Holding a helix rich in arginine is a problem of both charge and shape. A binder must accommodate long, flexible, positive side chains that are already well solvated, along with the acidic and hydrophobic groups beside them. The target here is a Mut7-C RNase domain-containing protein from Candidatus Methanosuratincola, and the binder is an antibody Fv, numbered sequentially along each chain. All structures and outcomes are computed, with effects on binding judged from how the predicted interfaces score rather than from experiment.

Target sequence: MRFVADAMLGKLARWLRIIGYDTEYLPSAGDDELISAAEGGGRLLLTRDSELFRRAVRRGVPAILIKSTTIVGELSEIARTLGLKPSGETRCPLCNALLVEGGEGQGVPARGEIWECPRCRKFYWHGTHWLKINETLEASGLR

Starting design: VH: EVQLVESGGGLIQPGGSLRLSCVVSGFTIDGYDMSWIRQAPGKGLEWVSVILDDGKTKYADSVKGRFTISRDSSQNTLYLQMNSLRAEDTAVYYCARDSSKKGAWGQGTLVTVSS VL: DIQMTQSPSPLSASVGDRVTITCQASQDIINFLNWYQQKPGKAPKLLIHDASSLKAGVPSRFSGSGSGTDFTFTISSLQPEDIATYYCQQDLPFPLTFGGGTKVEIK

In the starting model, heavy-chain Asp33 and Asp98 form salt bridges with target Arg58, while heavy-chain Asp53 pairs with target Arg55 and Arg59. Heavy-chain Ser99 and Ser100 hydrogen-bond to target Glu51. Light-chain Asp91 pairs with target Arg54, and light-chain Ile30, Phe32 and Leu92 gather around target Phe53. This design is the first reference, meaning the best so far, on which edits are made and against which they are judged.

The first design combines light-chain Phe32Lys in CDR-L1 with Asp91Trp in CDR-L3, and it scores below the reference. Phe32 lay against target Ser50, Phe53, Arg54 and Leu65, while Asp91 held Arg54 through a salt bridge and a backbone hydrogen bond. The new complex cannot be placed reliably, so its contacts are unknown. Trading a ring and an acid for a positive charge and a bulky indole plausibly leaves Arg54 in poor surroundings.

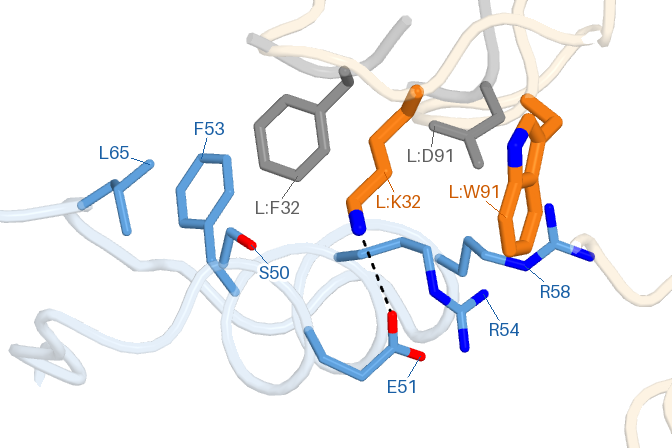
Light-chain Phe32Lys and Asp91Trp near target Phe53, Arg54 and Arg58, with old side chains in gray, new ones in orange and target residues in blue. Here and below, any dashes link polar atoms that lie close in one sampled model; the text goes by what most predictions agree on, which may be fewer bonds.

With light-chain Asp91Glu and Leu96Ile, both in CDR-L3, the score is essentially unchanged. Glu91 keeps the salt bridge to target Arg54, and the backbone hydrogen bond shifts to target Arg58. Ile96, like the leucine, only grazes Arg58. Both edits preserve the local chemistry, which probably explains the tie, and neither is kept.

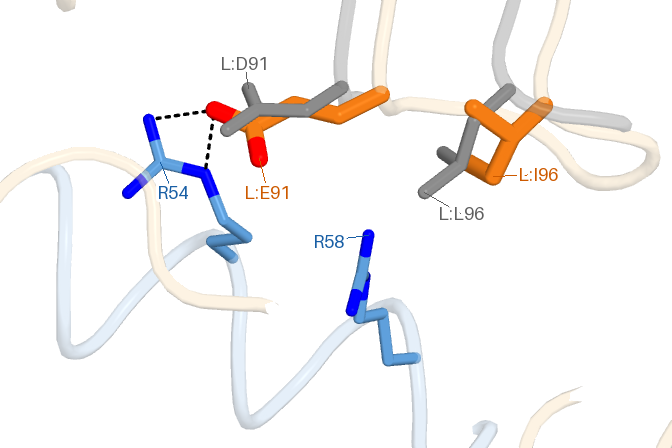
Light-chain Asp91Glu and Leu96Ile beside target Arg54 and Arg58.

Light-chain Asp50Tyr in CDR-L2, paired with Phe94Lys in CDR-L3, is disfavored by the calculation. Asp50 had only brushed target Ser50, whereas Phe94 rested on target Arg58. No dependable pose emerges. A lysine facing that arginine could be repelled, although the larger tyrosine may also contribute.

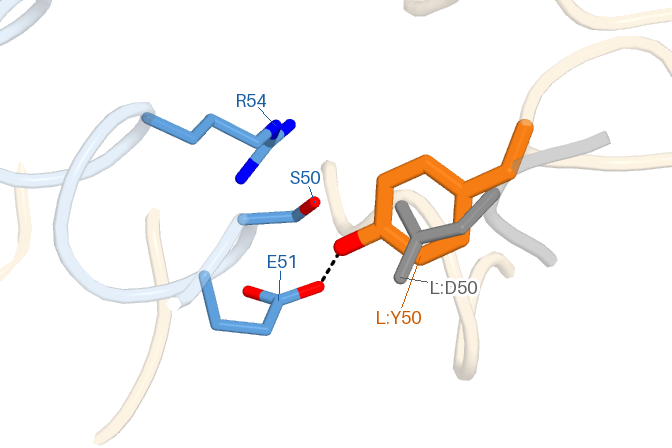
Light-chain Asp50Tyr near target Ser50, Glu51 and Arg54.

For heavy-chain Asp33Lys in CDR-H1 and Ser99Phe in CDR-H3, the predicted effect is strongly negative. Asp33 paired with target Arg58 and Ser99 hydrogen-bonded to target Glu51, but the edited binder finds no convincing placement. The likely trouble is that one edit turns attraction into repulsion, while the other offers a carboxylate a nonpolar ring in place of a hydroxyl.

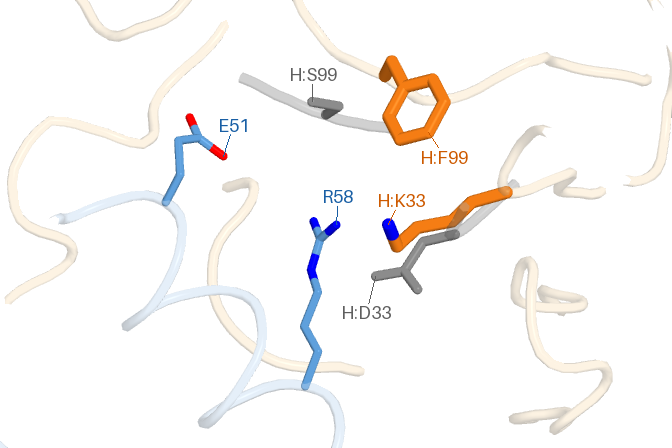
Heavy-chain Asp33Lys and Ser99Phe with target Glu51 and Arg58.

A design carrying heavy-chain Asp98Thr in CDR-H3 and light-chain Phe32Leu and Asp50Ile is inferior by the score. Thr98 gives up the salt bridge to target Arg58. Leu32 packs only against target Arg54, losing the ring's wider reach, and Ile50 hardly meets target Glu51. Arg58 gains a salt bridge from light-chain Asp91 and a backbone hydrogen bond with light-chain Leu92, but these apparently do not cover the losses.

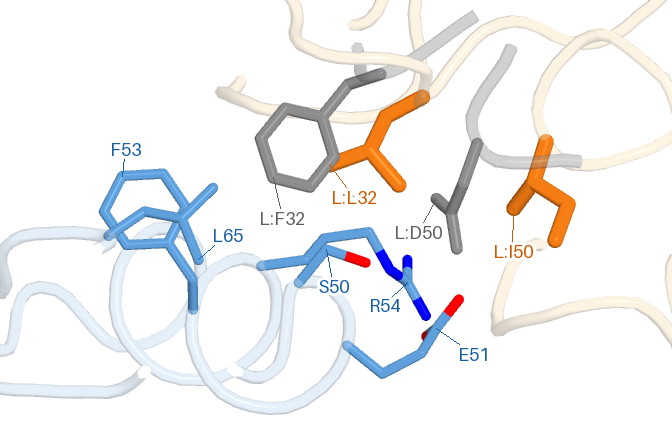
Light-chain Phe32Leu and Asp50Ile among target Ser50, Glu51, Phe53, Arg54 and Leu65.

Heavy-chain Asp98Glu together with light-chain Leu92Asn and Phe94Met scores below the reference. Asp98 and Phe94 both contacted target Arg58, and Leu92, in CDR-L3, covered target Phe53 and Val57. The pose is now too uncertain to read. A polar amide seems a poor partner for those hydrophobic residues, though this design cannot separate its edits.

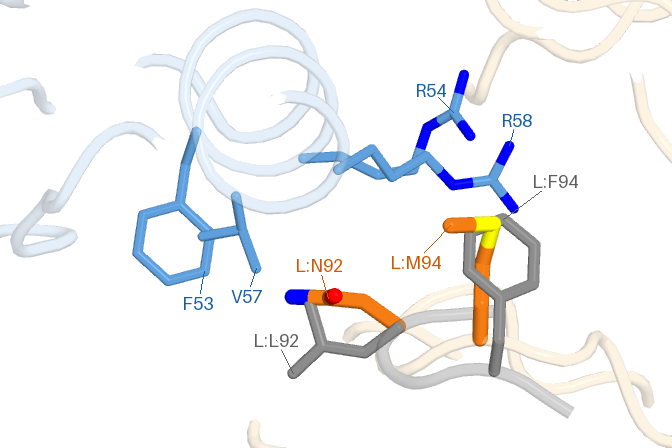
Light-chain Leu92Asn and Phe94Met facing target Phe53, Arg54, Val57 and Arg58.

When heavy-chain Asp98Glu comes with light-chain Phe94Asn, the predicted effect is neutral. Glu98 retains the salt bridge to target Arg58. Asn94 makes only a glancing contact with that arginine, which is again picked up by light-chain Asp91 and Leu92. The longer acid and the loss of the ring both look tolerable here, strengthening the suspicion that Leu92Asn hurt the previous design. The reference stays.

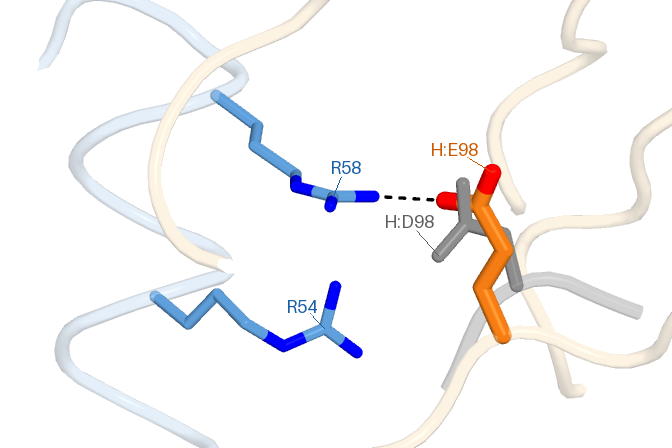
Heavy-chain Asp98Glu beside target Arg54 and Arg58.

Heavy-chain Asp33Leu with light-chain Asn31Phe in CDR-L1 scores about level with the reference. Leu33 loses the salt bridge to target Arg58, although light-chain Asp91 and Leu92 engage that arginine once more. Phe31 settles against target Ser50, which the asparagine scarcely reached, and light-chain Asp50 ends up near the like charge of target Glu51. Gains and losses may cancel, and the edits are not retained.

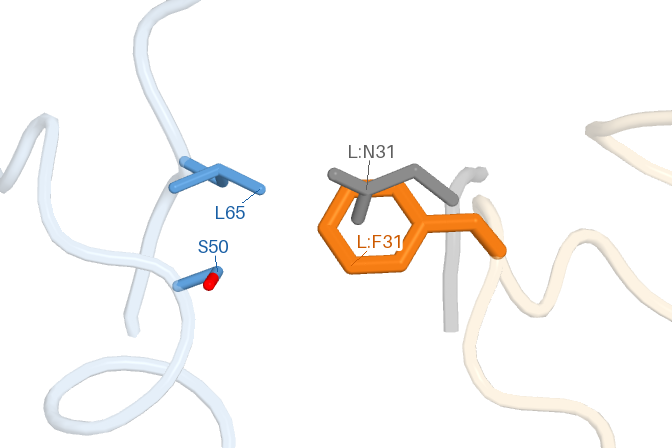
Light-chain Asn31Phe near target Ser50 and Leu65.

The calculation disfavors light-chain Phe32Ile combined with Leu92Asp. Ile32 keeps only target Phe53 from the phenylalanine's broad footprint, while Asp92 loses Phe53 and keeps target Val57. Light-chain Asp50 gains a hydrogen bond to target Ser50 and light-chain Asp91 a salt bridge to target Arg58. These polar additions seem unable to replace close nonpolar packing.

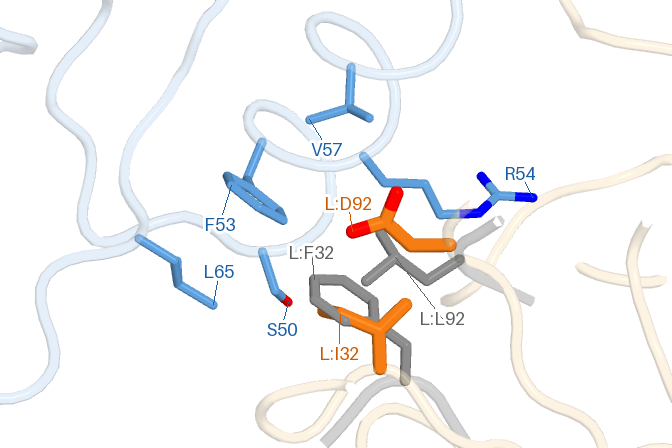
Light-chain Phe32Ile and Leu92Asp with target Ser50, Phe53, Arg54, Val57 and Leu65.

Heavy-chain Lys56Glu in CDR-H2 plus light-chain Leu92Trp is far inferior by the score. Lys56 had only a marginal contact with target Arg59, while Leu92 sat against target Phe53 and Val57. There is no trustworthy model of the new complex. Tryptophan may be too large for the leucine's place, but the charge reversal could also matter.

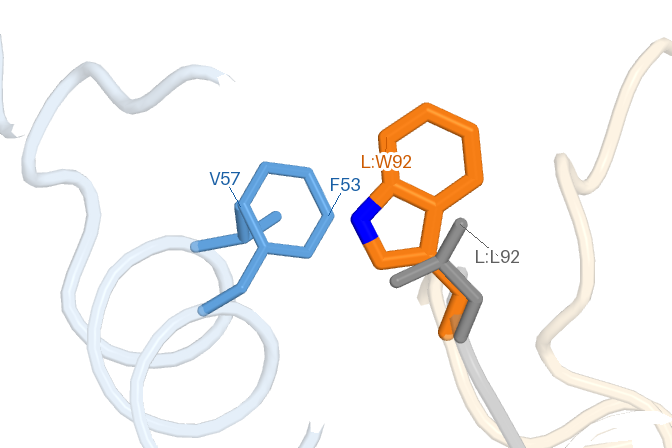
Light-chain Leu92Trp next to target Phe53 and Val57.

The pairing of heavy-chain Asp33Glu and light-chain Asp91Thr scores above the reference. Glu33 forms salt bridges with both target Arg54 and Arg58, where the shorter aspartate reached only Arg58. Thr91 gives up the salt bridge to Arg54 and makes a backbone hydrogen bond with Arg58. The heavy chain may thus be taking over the job of neutralizing Arg54. Both edits carry forward into a new reference.

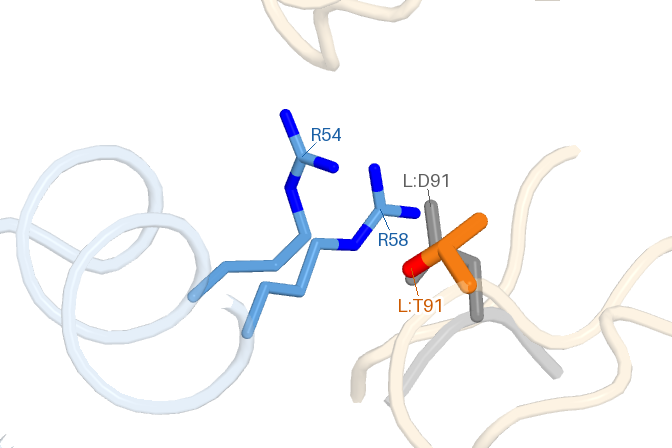
Light-chain Asp91Thr beside target Arg54 and Arg58.

Adding heavy-chain Ser100Lys in CDR-H3 and light-chain Pro93Gly in CDR-L3 has a positive predicted effect. Ser100 hydrogen-bonded to target Glu51 and Arg54, whereas Lys100 lies along Glu51 and forms a salt bridge with it. Gly93 comes just within reach of target Val57 and Arg58, where the proline had no steady contact. Elsewhere, light-chain Asp28 pairs with target Lys67, and light-chain Ile30 and Phe32 add packing against target Leu65 and Glu51, respectively. Heavy-chain Glu33 releases target Arg54, and heavy-chain Leu52 leaves target Arg58 and Arg59. The new charge pair and a more flexible loop could each help, and this design becomes the reference.

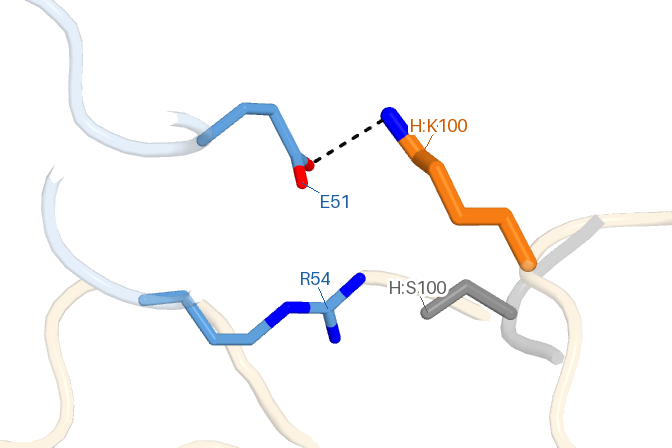
Heavy-chain Ser100Lys near target Glu51 and Arg54, with the old binder laid onto the new pose.

Light-chain Ile30Val and Asn31Lys in CDR-L1, with light-chain Thr91Asp, give a design that is superior by the score. Val30 preserves the packing against target Phe53 and Leu65. Lys31 forms a salt bridge with target Glu51, where the asparagine had no stable partner. The restored Asp91 makes salt bridges and backbone hydrogen bonds with both target Arg54 and Arg58, while heavy-chain Asp98 switches from Arg58 to Arg54. Heavy-chain Lys100 and light-chain Leu96 lose some packing. Better charge matching is the likely benefit, and since Asp91 returns, the earlier gain need not have come from threonine. All three edits enter the reference.

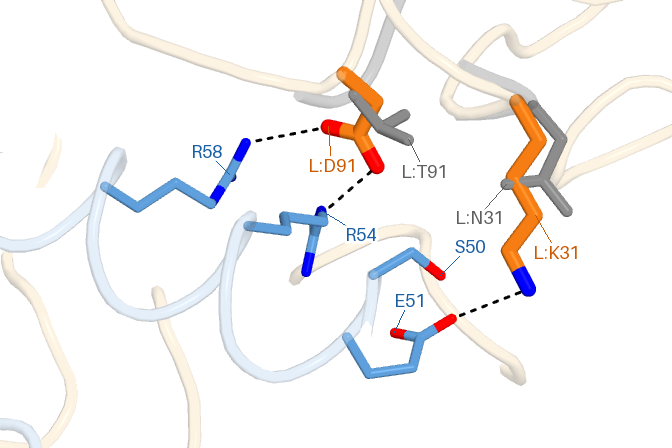
Light-chain Thr91Asp and Asn31Lys with target Ser50, Glu51, Arg54 and Arg58.

Light-chain Leu92Arg with Leu96Lys scores far below the reference. Leu92 nestled against target Phe53, Arg54 and Val57, and Leu96 lay at the edge of target Arg58. The calculation no longer settles on a credible pose. Both edits bring positive charge toward the arginines, and one also removes a hydrophobic contact, so the loss is chemically reasonable.

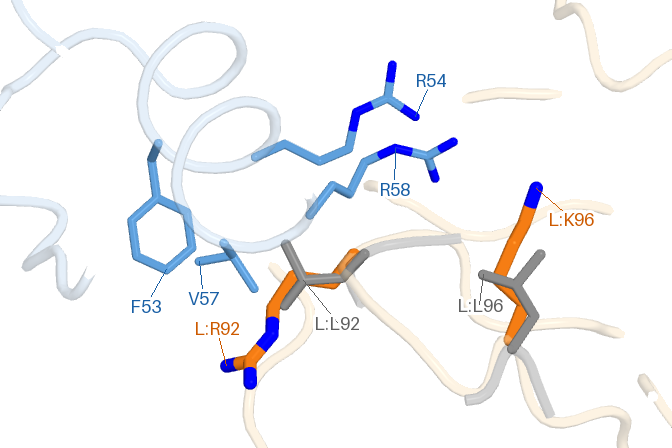
Light-chain Leu92Arg and Leu96Lys facing target Phe53, Arg54, Val57 and Arg58.

The best design overall is therefore the standing reference, which scores far above the start and has a confidently predicted interface. It carries heavy-chain Asp33Glu and Ser100Lys, and light-chain Ile30Val, Asn31Lys and Pro93Gly.

Final design: VH: EVQLVESGGGLIQPGGSLRLSCVVSGFTIDGYEMSWIRQAPGKGLEWVSVILDDGKTKYADSVKGRFTISRDSSQNTLYLQMNSLRAEDTAVYYCARDSKKKGAWGQGTLVTVSS VL: DIQMTQSPSPLSASVGDRVTITCQASQDIVKFLNWYQQKPGKAPKLLIHDASSLKAGVPSRFSGSGSGTDFTFTISSLQPEDIATYYCQQDLGFPLTFGGGTKVEIK

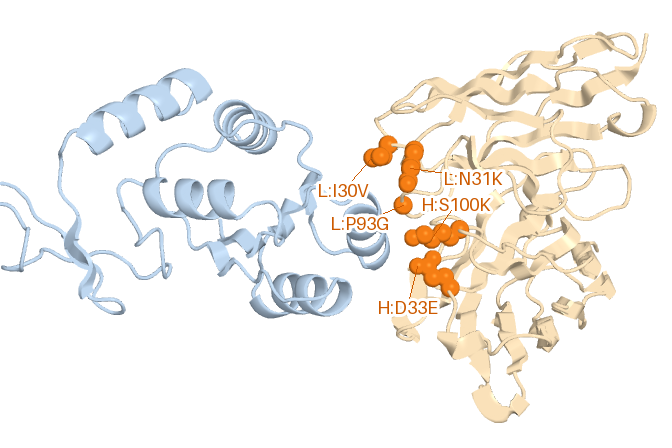
The whole final complex, with the target in pale blue, the binder in pale orange and side chains that differ from the start as orange spheres.

Because edits came in groups, the lessons are patterns rather than proofs about single residues. The predictions favor acids facing the target's arginines: heavy-chain Glu33 at Arg58, heavy-chain Asp98 at Arg54, light-chain Asp91 at both, and heavy-chain Asp53 at Arg55 and Arg59. They favor lysines at heavy-chain 100 and light-chain 31 for target Glu51, although light-chain Asp50 remains close to that like charge. At the margins, heavy-chain Lys56 pairs with target Glu39 and light-chain Asp28 with target Lys67.

For packing, the predictions favor a branched aliphatic residue at light-chain 30 against target Phe53 and Leu65, phenylalanine at light-chain 32 over target Ser50, Glu51 and Arg54, and leucine at light-chain 92 against target Phe53, Arg54 and Val57. Light-chain Phe94 covers target Arg58 but appears more replaceable. The changes to avoid are replacing light-chain Phe32 or Leu92, and directing positive charge at the arginines from heavy-chain 33 or light-chain 92, 94 or 96, since every design that does either scores below its reference.